# Reshaping a minibinder against a bacterial thiamine-binding protein domain

The binder covered a mostly helical surface of its target, a bacterial thiamine-binding protein domain-containing protein. Charged side chains surrounded a small nonpolar patch there, beside a glycine-rich helix end.

Target sequence: MQDRHCVADIQVVPQGPDRATTYALIDRAIDVIEGSGLHYEVGAMSTTFEGDPAQVWEVLRQVHQAALSAGAPSQLTTIRLIESADGPTMNEKTGKFR

Starting binder, 87 residues: MSEEIEKILRELAEKYGAPFRLLYKFVKALDEGNEAAIQFRANIFKNNLEHIEAMIEIIREEDISEEARETLLSALALMKELAKANQ

Predicted complex (target, then binder):
Amino acid sequence: MQDRHCVADIQVVPQGPDRATTYALIDRAIDVIEGSGLHYEVGAMSTTFEGDPAQVWEVLRQVHQAALSAGAPSQLTTIRLIESADGPTMNEKTGKFR
Amino acid sequence: MSEEIEKILRELAEKYGAPFRLLYKFVKALDEGNEAAIQFRANIFKNNLEHIEAMIEIIREEDISEEARETLLSALALMKELAKANQ
Repeated sequence: MQDRHCVADIQVVPQGPDRATTYALIDRAIDVIEGSGLHYEVGAMSTTFEGDPAQVWEVLRQVHQAALSAGAPSQLTTIRLIESADGPTMNEKTGKFR
Repeated sequence: MSEEIEKILRELAEKYGAPFRLLYKFVKALDEGNEAAIQFRANIFKNNLEHIEAMIEIIREEDISEEARETLLSALALMKELAKANQ
């Protein structure tokens, strides 16, 4: 039996004093996903990743907090999330366009 | 961070990917004495300690100087201990 599956897409827009600092804060958030062990793709506007729902929710929390913990006074975070009993995976969703 | 260590980490990141890019940033935080960054970088691996272990095994076998090996293994041991403390 397949466990439940979750695909999430997240964009963080932290407030920063200049462009270089803001991009560094965004990179800090992406680093959380890259170190998570979950399958992910970094896109131009957002990063998509997938896994067990509990793992995905914890990674989302960490991603949101990454720039804030570095001192960003505020941050807009946009999350899209799909959870299902039986897939589909990111590759199943996009494979026909690859 | 020495030029030798930086070169080794960039080459390993090219070969093995994101974990070594993240190790590079952890070692940089150590060199700068940035305690908040050190904690953040270690915490990235709190639910994925096997990636730290994999890097340790790679470093043990890598064709690098013993001084560089000792430095990198010490950094990885610290990263692992800090990540475990945050679980």

All structures and binding effects here were computed, not measured. Each mutant was built from the best design so far, the working design, and compared with it.

## 1. R21Y

Introducing R21Y brought a large decline in predicted binding. R21, in the binder's second helix, had formed a salt bridge with target E34. The mutant could not be placed reliably, perhaps because tyrosine lacks the positive charge for that pairing.

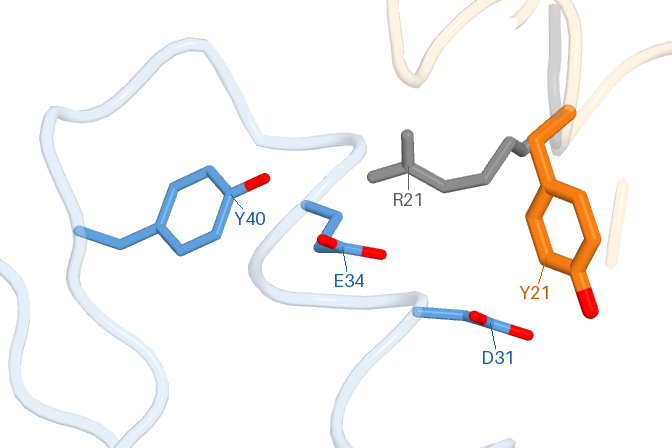
R21Y overlaid on the earlier pose near target D31, E34 and Y40, with the old side chain gray, the new one orange and target residues blue. Dashes in these pictures mark polar contacts in a single prediction; a bond that most other predictions lack is treated as absent in the text.

## 2. A18G+N48D+H51L

For A18G+N48D+H51L, the predicted binding outlook was strongly negative, with no dependable pose. A18 had rested against target E34, loop residue N48 had hydrogen-bonded to the backbone of target G35, and H51 had grazed target G37. Glycine can loosen a helix, but no single replacement could be blamed.

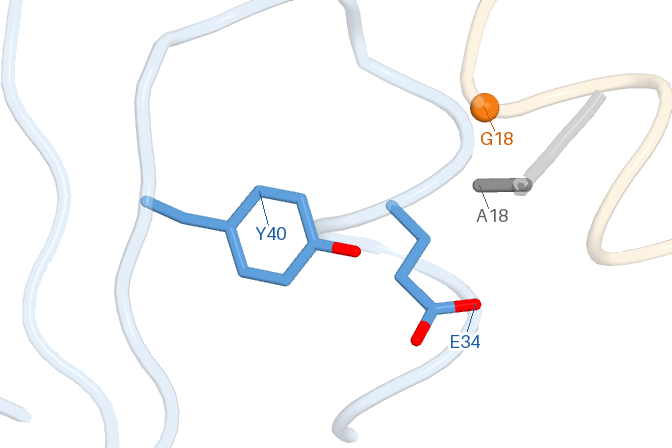
A18G beside target E34 and Y40.

## 3. A18P+R21Q+I44L

With A18P+R21Q+I44L, computed binding fell sharply and the pose became uncertain. Proline may have distorted the second helix, while glutamine removed the charge facing target E34. Leucine also reshaped position 44, in the third helix, where isoleucine had fitted against target D31 and G35.

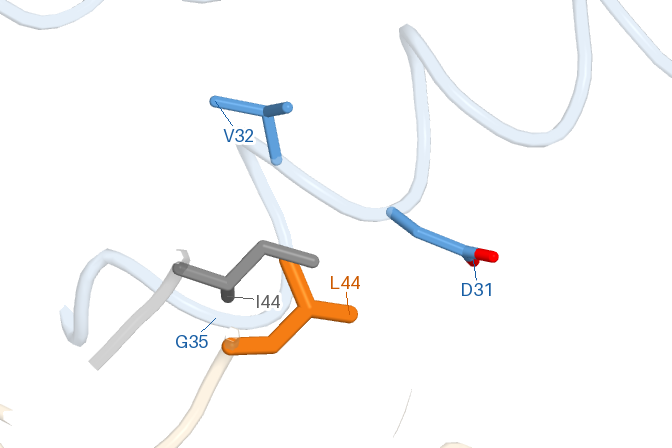
I44L beside target D31, V32 and G35.

## 4. K25R+R41Y+N47L

When K25R+R41Y+N47L was introduced, the modelled complex was much weaker. R25 preserved lysine's packing and salt bridge with target D31, whereas Y41 traded arginine's salt bridge to D31 for a hydrogen bond and packing. Position 47 made no lasting contact either way. Binder L22 also came off target E34, so the damage may have spread beyond the replaced residues.

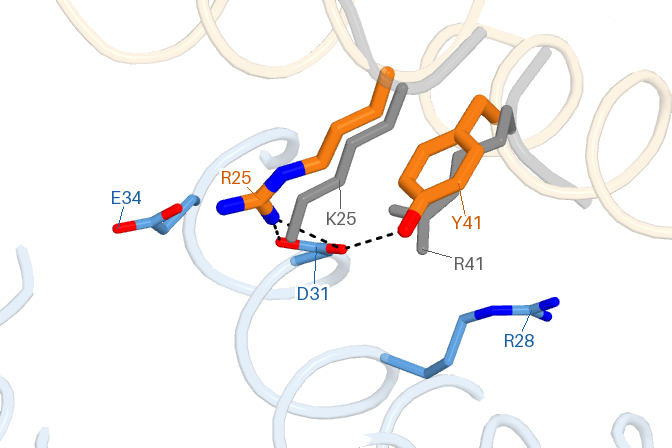
R41Y and K25R near target R28, D31 and E34.

## 5. R41L

The R41L mutant looked like a far worse binder than the working design in the prediction. Leucine removed a possible repulsion with target R28, but gave up the salt bridge to target D31 and only brushed that residue. Binder F40 gained contact with D31, while L22 lost target E34. In this background, arginine's charge pairing apparently outweighed its awkward neighbor.

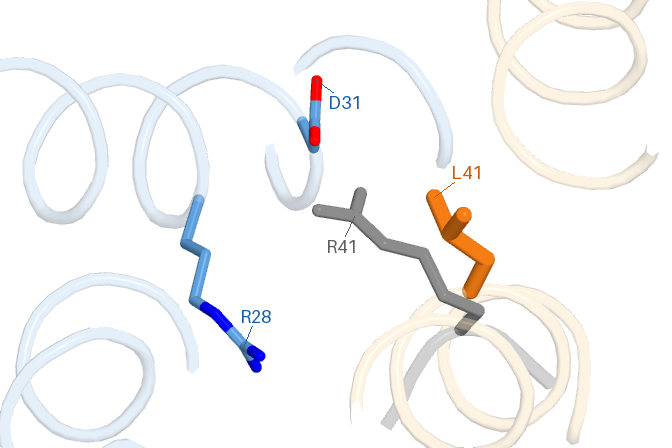
R41L beside target R28 and D31.

## 6. A18V+R41Y+I44E

Calculations indicated that A18V+R41Y+I44E strongly disfavored complex formation, leaving no trustworthy pose. Glutamate put a negative charge where I44 had lain against acidic target D31, a plausible source of repulsion. The mutant also lacked R41's salt bridge and added bulk where A18 had met target E34.

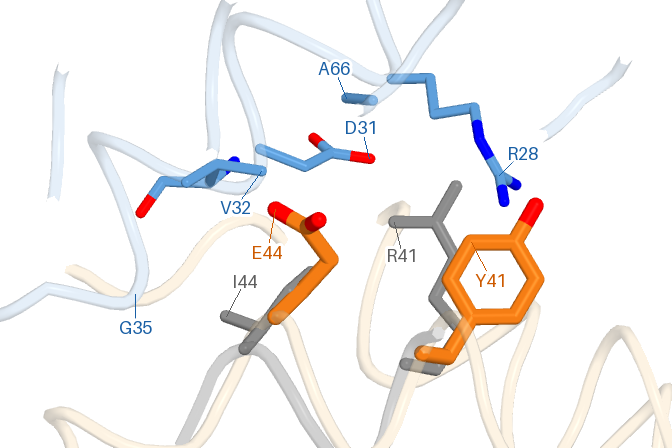
I44E and R41Y overlaid on the earlier pose near target R28, D31, V32, G35 and A66.

## 7. K25L+F40M+F45D

Introducing K25L+F40M+F45D gave a steep drop in expected binding, with no settled placement. Leucine could not reproduce K25's salt bridge to target D31, and flexible methionine replaced the ring lying on target R28, V32 and A66. F45 had scarcely reached target G35, so aspartate there may have mattered more to the binder's fold.

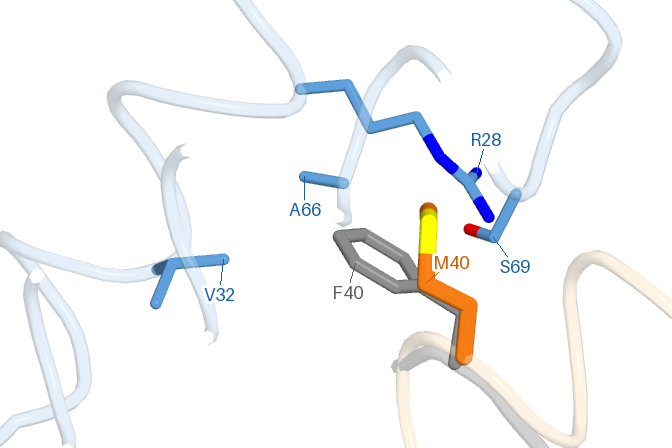
F40M overlaid on the earlier pose among target R28, V32, A66 and S69.

## 8. H51Y

For H51Y, the predicted binding outlook was positive. Histidine, in the fourth helix, had only skimmed target G37, but tyrosine packed against target G35. Glycine leaves the backbone exposed, and the larger ring probably covered that surface better. This mutant became the working design.

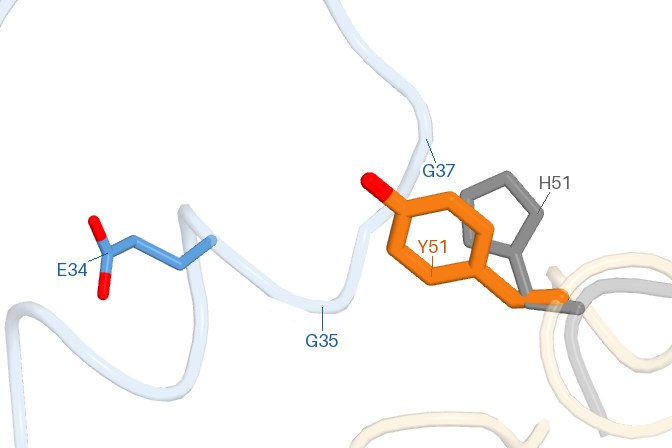
H51Y near target E34, G35 and G37.

## 9. R21S

With R21S, computed binding decreased greatly and no reliable pose emerged. Serine is short and uncharged, so it could not replace arginine's salt bridge to target E34. A small polar residue thus served no better than the bulky tyrosine had.

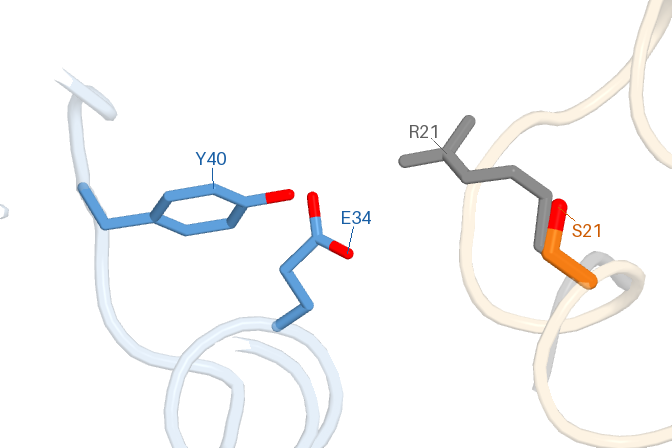
R21S overlaid on the earlier pose near target E34 and Y40.

## 10. R21E

When R21E was introduced, the predicted complex was far weaker and its arrangement uncertain. Glutamate put a like charge where arginine had paired with target E34. Since neutral replacements had also fared badly, losing the arginine seemed explanation enough, even without repulsion.

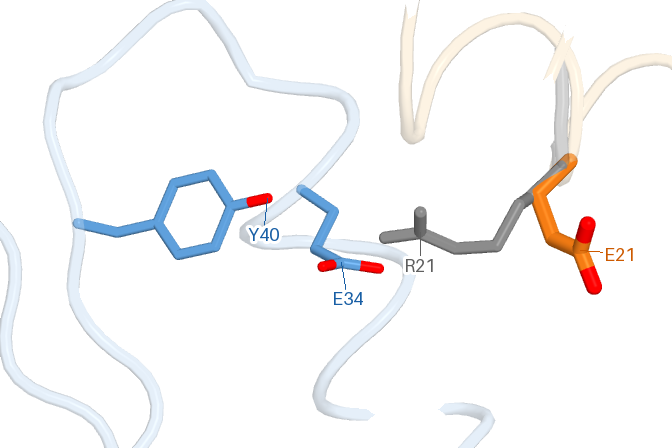
R21E overlaid on the earlier pose near target E34 and Y40.

## 11. A37D

The A37D mutant looked like a better binder in the model. Alanine, in the third helix, had made no steady contact, whereas aspartate formed a salt bridge with target R28. Binder N48 also settled against target G37. Giving the target's arginine an acidic partner probably explained the gain, and A37D joined the working design.

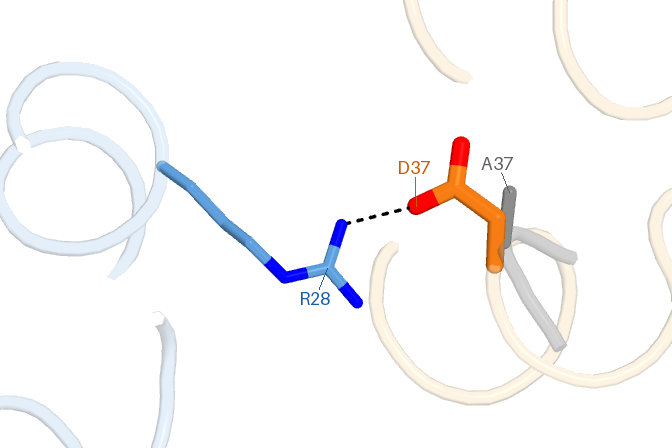
A37D beside target R28.

## 12. L22D+K25P+Y51M

Calculations indicated that L22D+K25P+Y51M heavily disfavored the complex, whose pose was unresolved. L22 had lain against target D31 and E34, unwelcoming neighbors for an aspartate. Proline removed K25's charge and risked kinking the second helix, while methionine replaced the ring covering target G35. Any of these could have contributed.

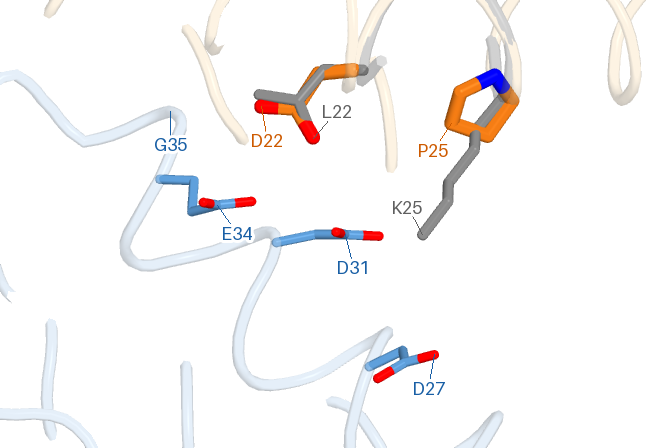
L22D and K25P overlaid on the earlier pose near target D27, D31, E34 and G35.

## 13. R41L+N43A+Y51A

Introducing R41L+N43A+Y51A produced no clear shift in predicted binding. Positions 41 and 51 lost their target contacts, binder L22 left target E34, and A43 grazed target Q62 as asparagine had. The contacts did not explain this tolerance, given the earlier results for R41L and H51Y. The value of a side chain apparently depended on its background. The working design stayed unchanged.

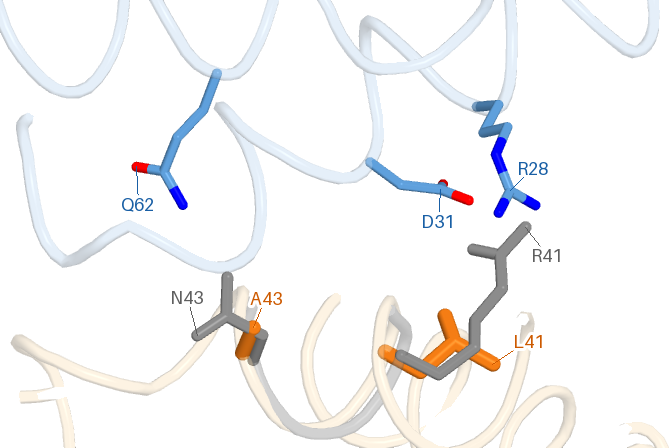
R41L and N43A near target R28, D31 and Q62.

## 14. K84E

For K84E, the predicted binding outlook was neutral. Neither lysine nor glutamate at this fifth-helix position made steady contact with the target, so the charge reversal was probably too remote to matter. It was not kept.

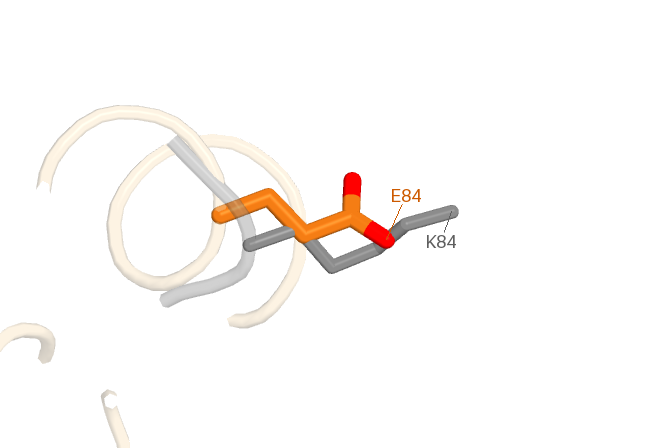
K84E, with no target residue close enough to be drawn.

## 15. F40Y+R41H+I44P

With F40Y+R41H+I44P, computed binding fell steeply and no convincing pose remained. Tyrosine added a hydroxyl to the ring facing target V32 and A66, and mostly neutral histidine was a poor salt-bridge partner for target D31. Proline, replacing the isoleucine on target D31, V32 and G35, may have disrupted the third helix.

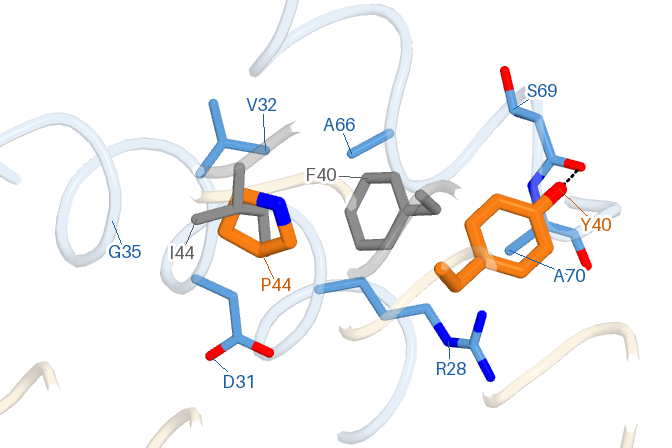
F40Y and I44P overlaid on the earlier pose near target R28, D31, V32, G35, A66, S69 and A70.

## 16. N34S+A36E+N48S

When N34S+A36E+N48S was introduced, the modelled complex was tighter. Unlike alanine, E36 in the third helix reached the target, forming a salt bridge with R28 and a hydrogen bond to S69. S48 kept the hydrogen bond to the backbone of target G35 but shed asparagine's packing on S36 and G37. Loop position 34 stayed out of contact.

Binder K46 also gained packing on target E58, and Y51 on target G37. E36 was a plausible contributor, though it was never tested alone, and all three replacements entered the working design.

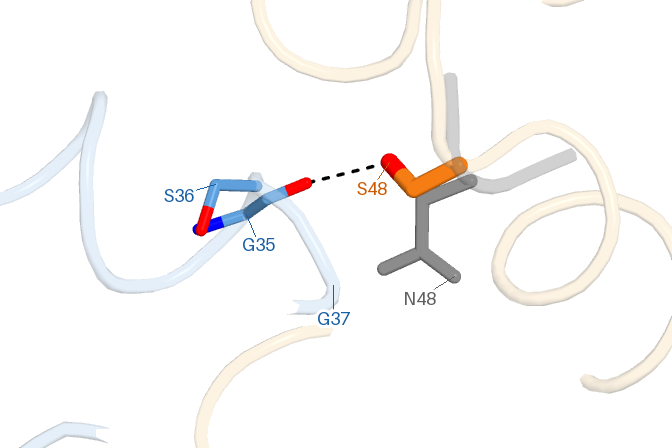
N48S beside target G35, S36 and G37.

## 17. K46Q

The K46Q mutant looked neither better nor worse in the prediction. The loop lysine had packed and formed a salt bridge with target E58, but sat near positively charged target R61. Glutamine only brushed target E58 and Q62. Losing attraction and repulsion together may have balanced out, and K46 was retained.

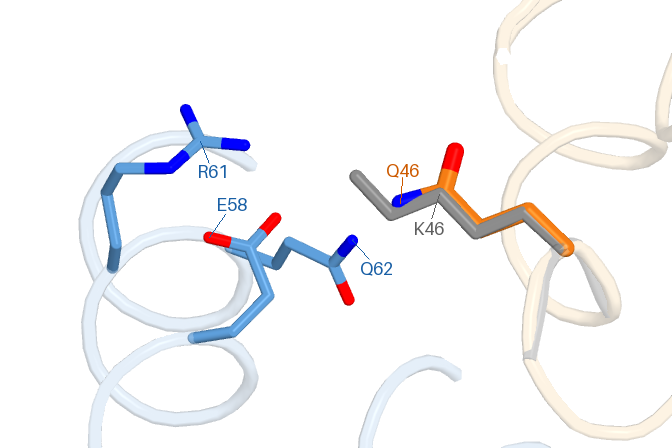
K46Q near target E58, R61 and Q62.

## 18. E36A+R41Y+S48N

Calculations indicated that E36A+R41Y+S48N strongly disfavored binding. Alanine gave up E36's links to target R28 and S69, and Y41 again exchanged a salt bridge to target D31 for a hydrogen bond and packing. N48 hydrogen-bonded to the backbone of target S36 as well as G35, but binder K46 lost its hold on target E58, and Y51 its packing on G35. The lost charge pairs probably outweighed the additions.

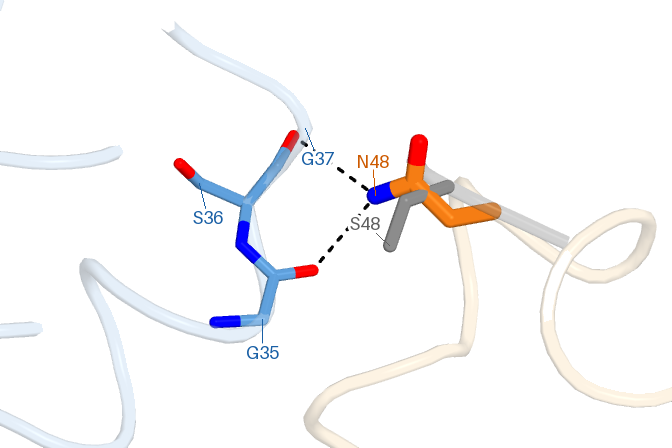
S48N beside target G35, S36 and G37.

## 19. F40L

Introducing F40L caused a large decline in predicted binding. Phenylalanine had packed on target R28, V32 and A66, while the smaller leucine merely skimmed R28, A66 and S69. Binder E36 also lost its bonds to target R28 and S69, suggesting that the ring both filled the patch and supported neighboring contacts.

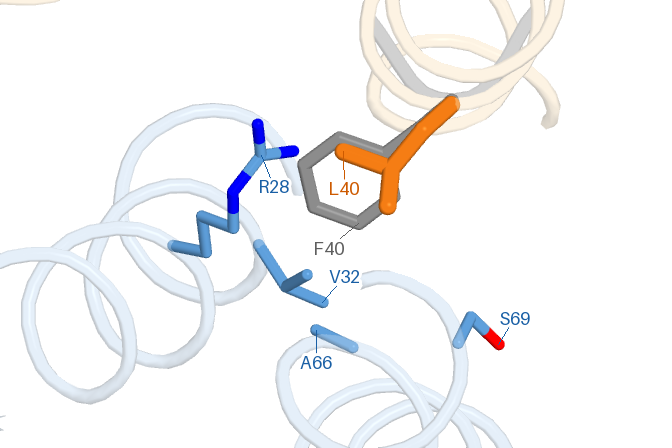
F40L among target R28, V32, A66 and S69.

## What the target wanted

The best design was mutant 16, carrying N34S+A36E+D37-side charge from A37D, together with N48S and H51Y. It was predicted to bind far better than the start, with a confidently modelled interface.

Final sequence: MSEEIEKILRELAEKYGAPFRLLYKFVKALDEGSEEDIQFRANIFKNSLEYIEAMIEIIREEDISEEARETLLSALALMKELAKANQ

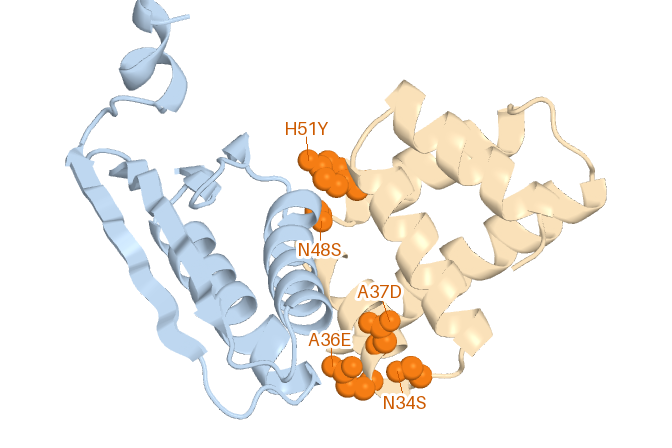
The final complex, with the target pale blue, the binder pale orange and side chains that differ from the start as orange spheres.

The predictions favored a nonpolar center, with binder F40 on target R28, V32 and A66, and I44 over D31, V32 and G35. Around it they favored complementary charges: R21 for target E34, K25 and R41 for target D31, and acidic residues at 36 and 37 for target R28. Binder A18 and L22 added packing on the acidic face. At the glycine-rich edge, S48 supplied a backbone hydrogen bond and Y51 aromatic cover.

Single replacements argued most clearly against removing R21 or shrinking F40 to leucine. R41 and Y51 depended on context, while positions 46 and 84 tolerated the changes tried. On evidence from combined mutants only, the predictions also discouraged prolines in the contacting helices and acidic side chains facing target D31 and E34.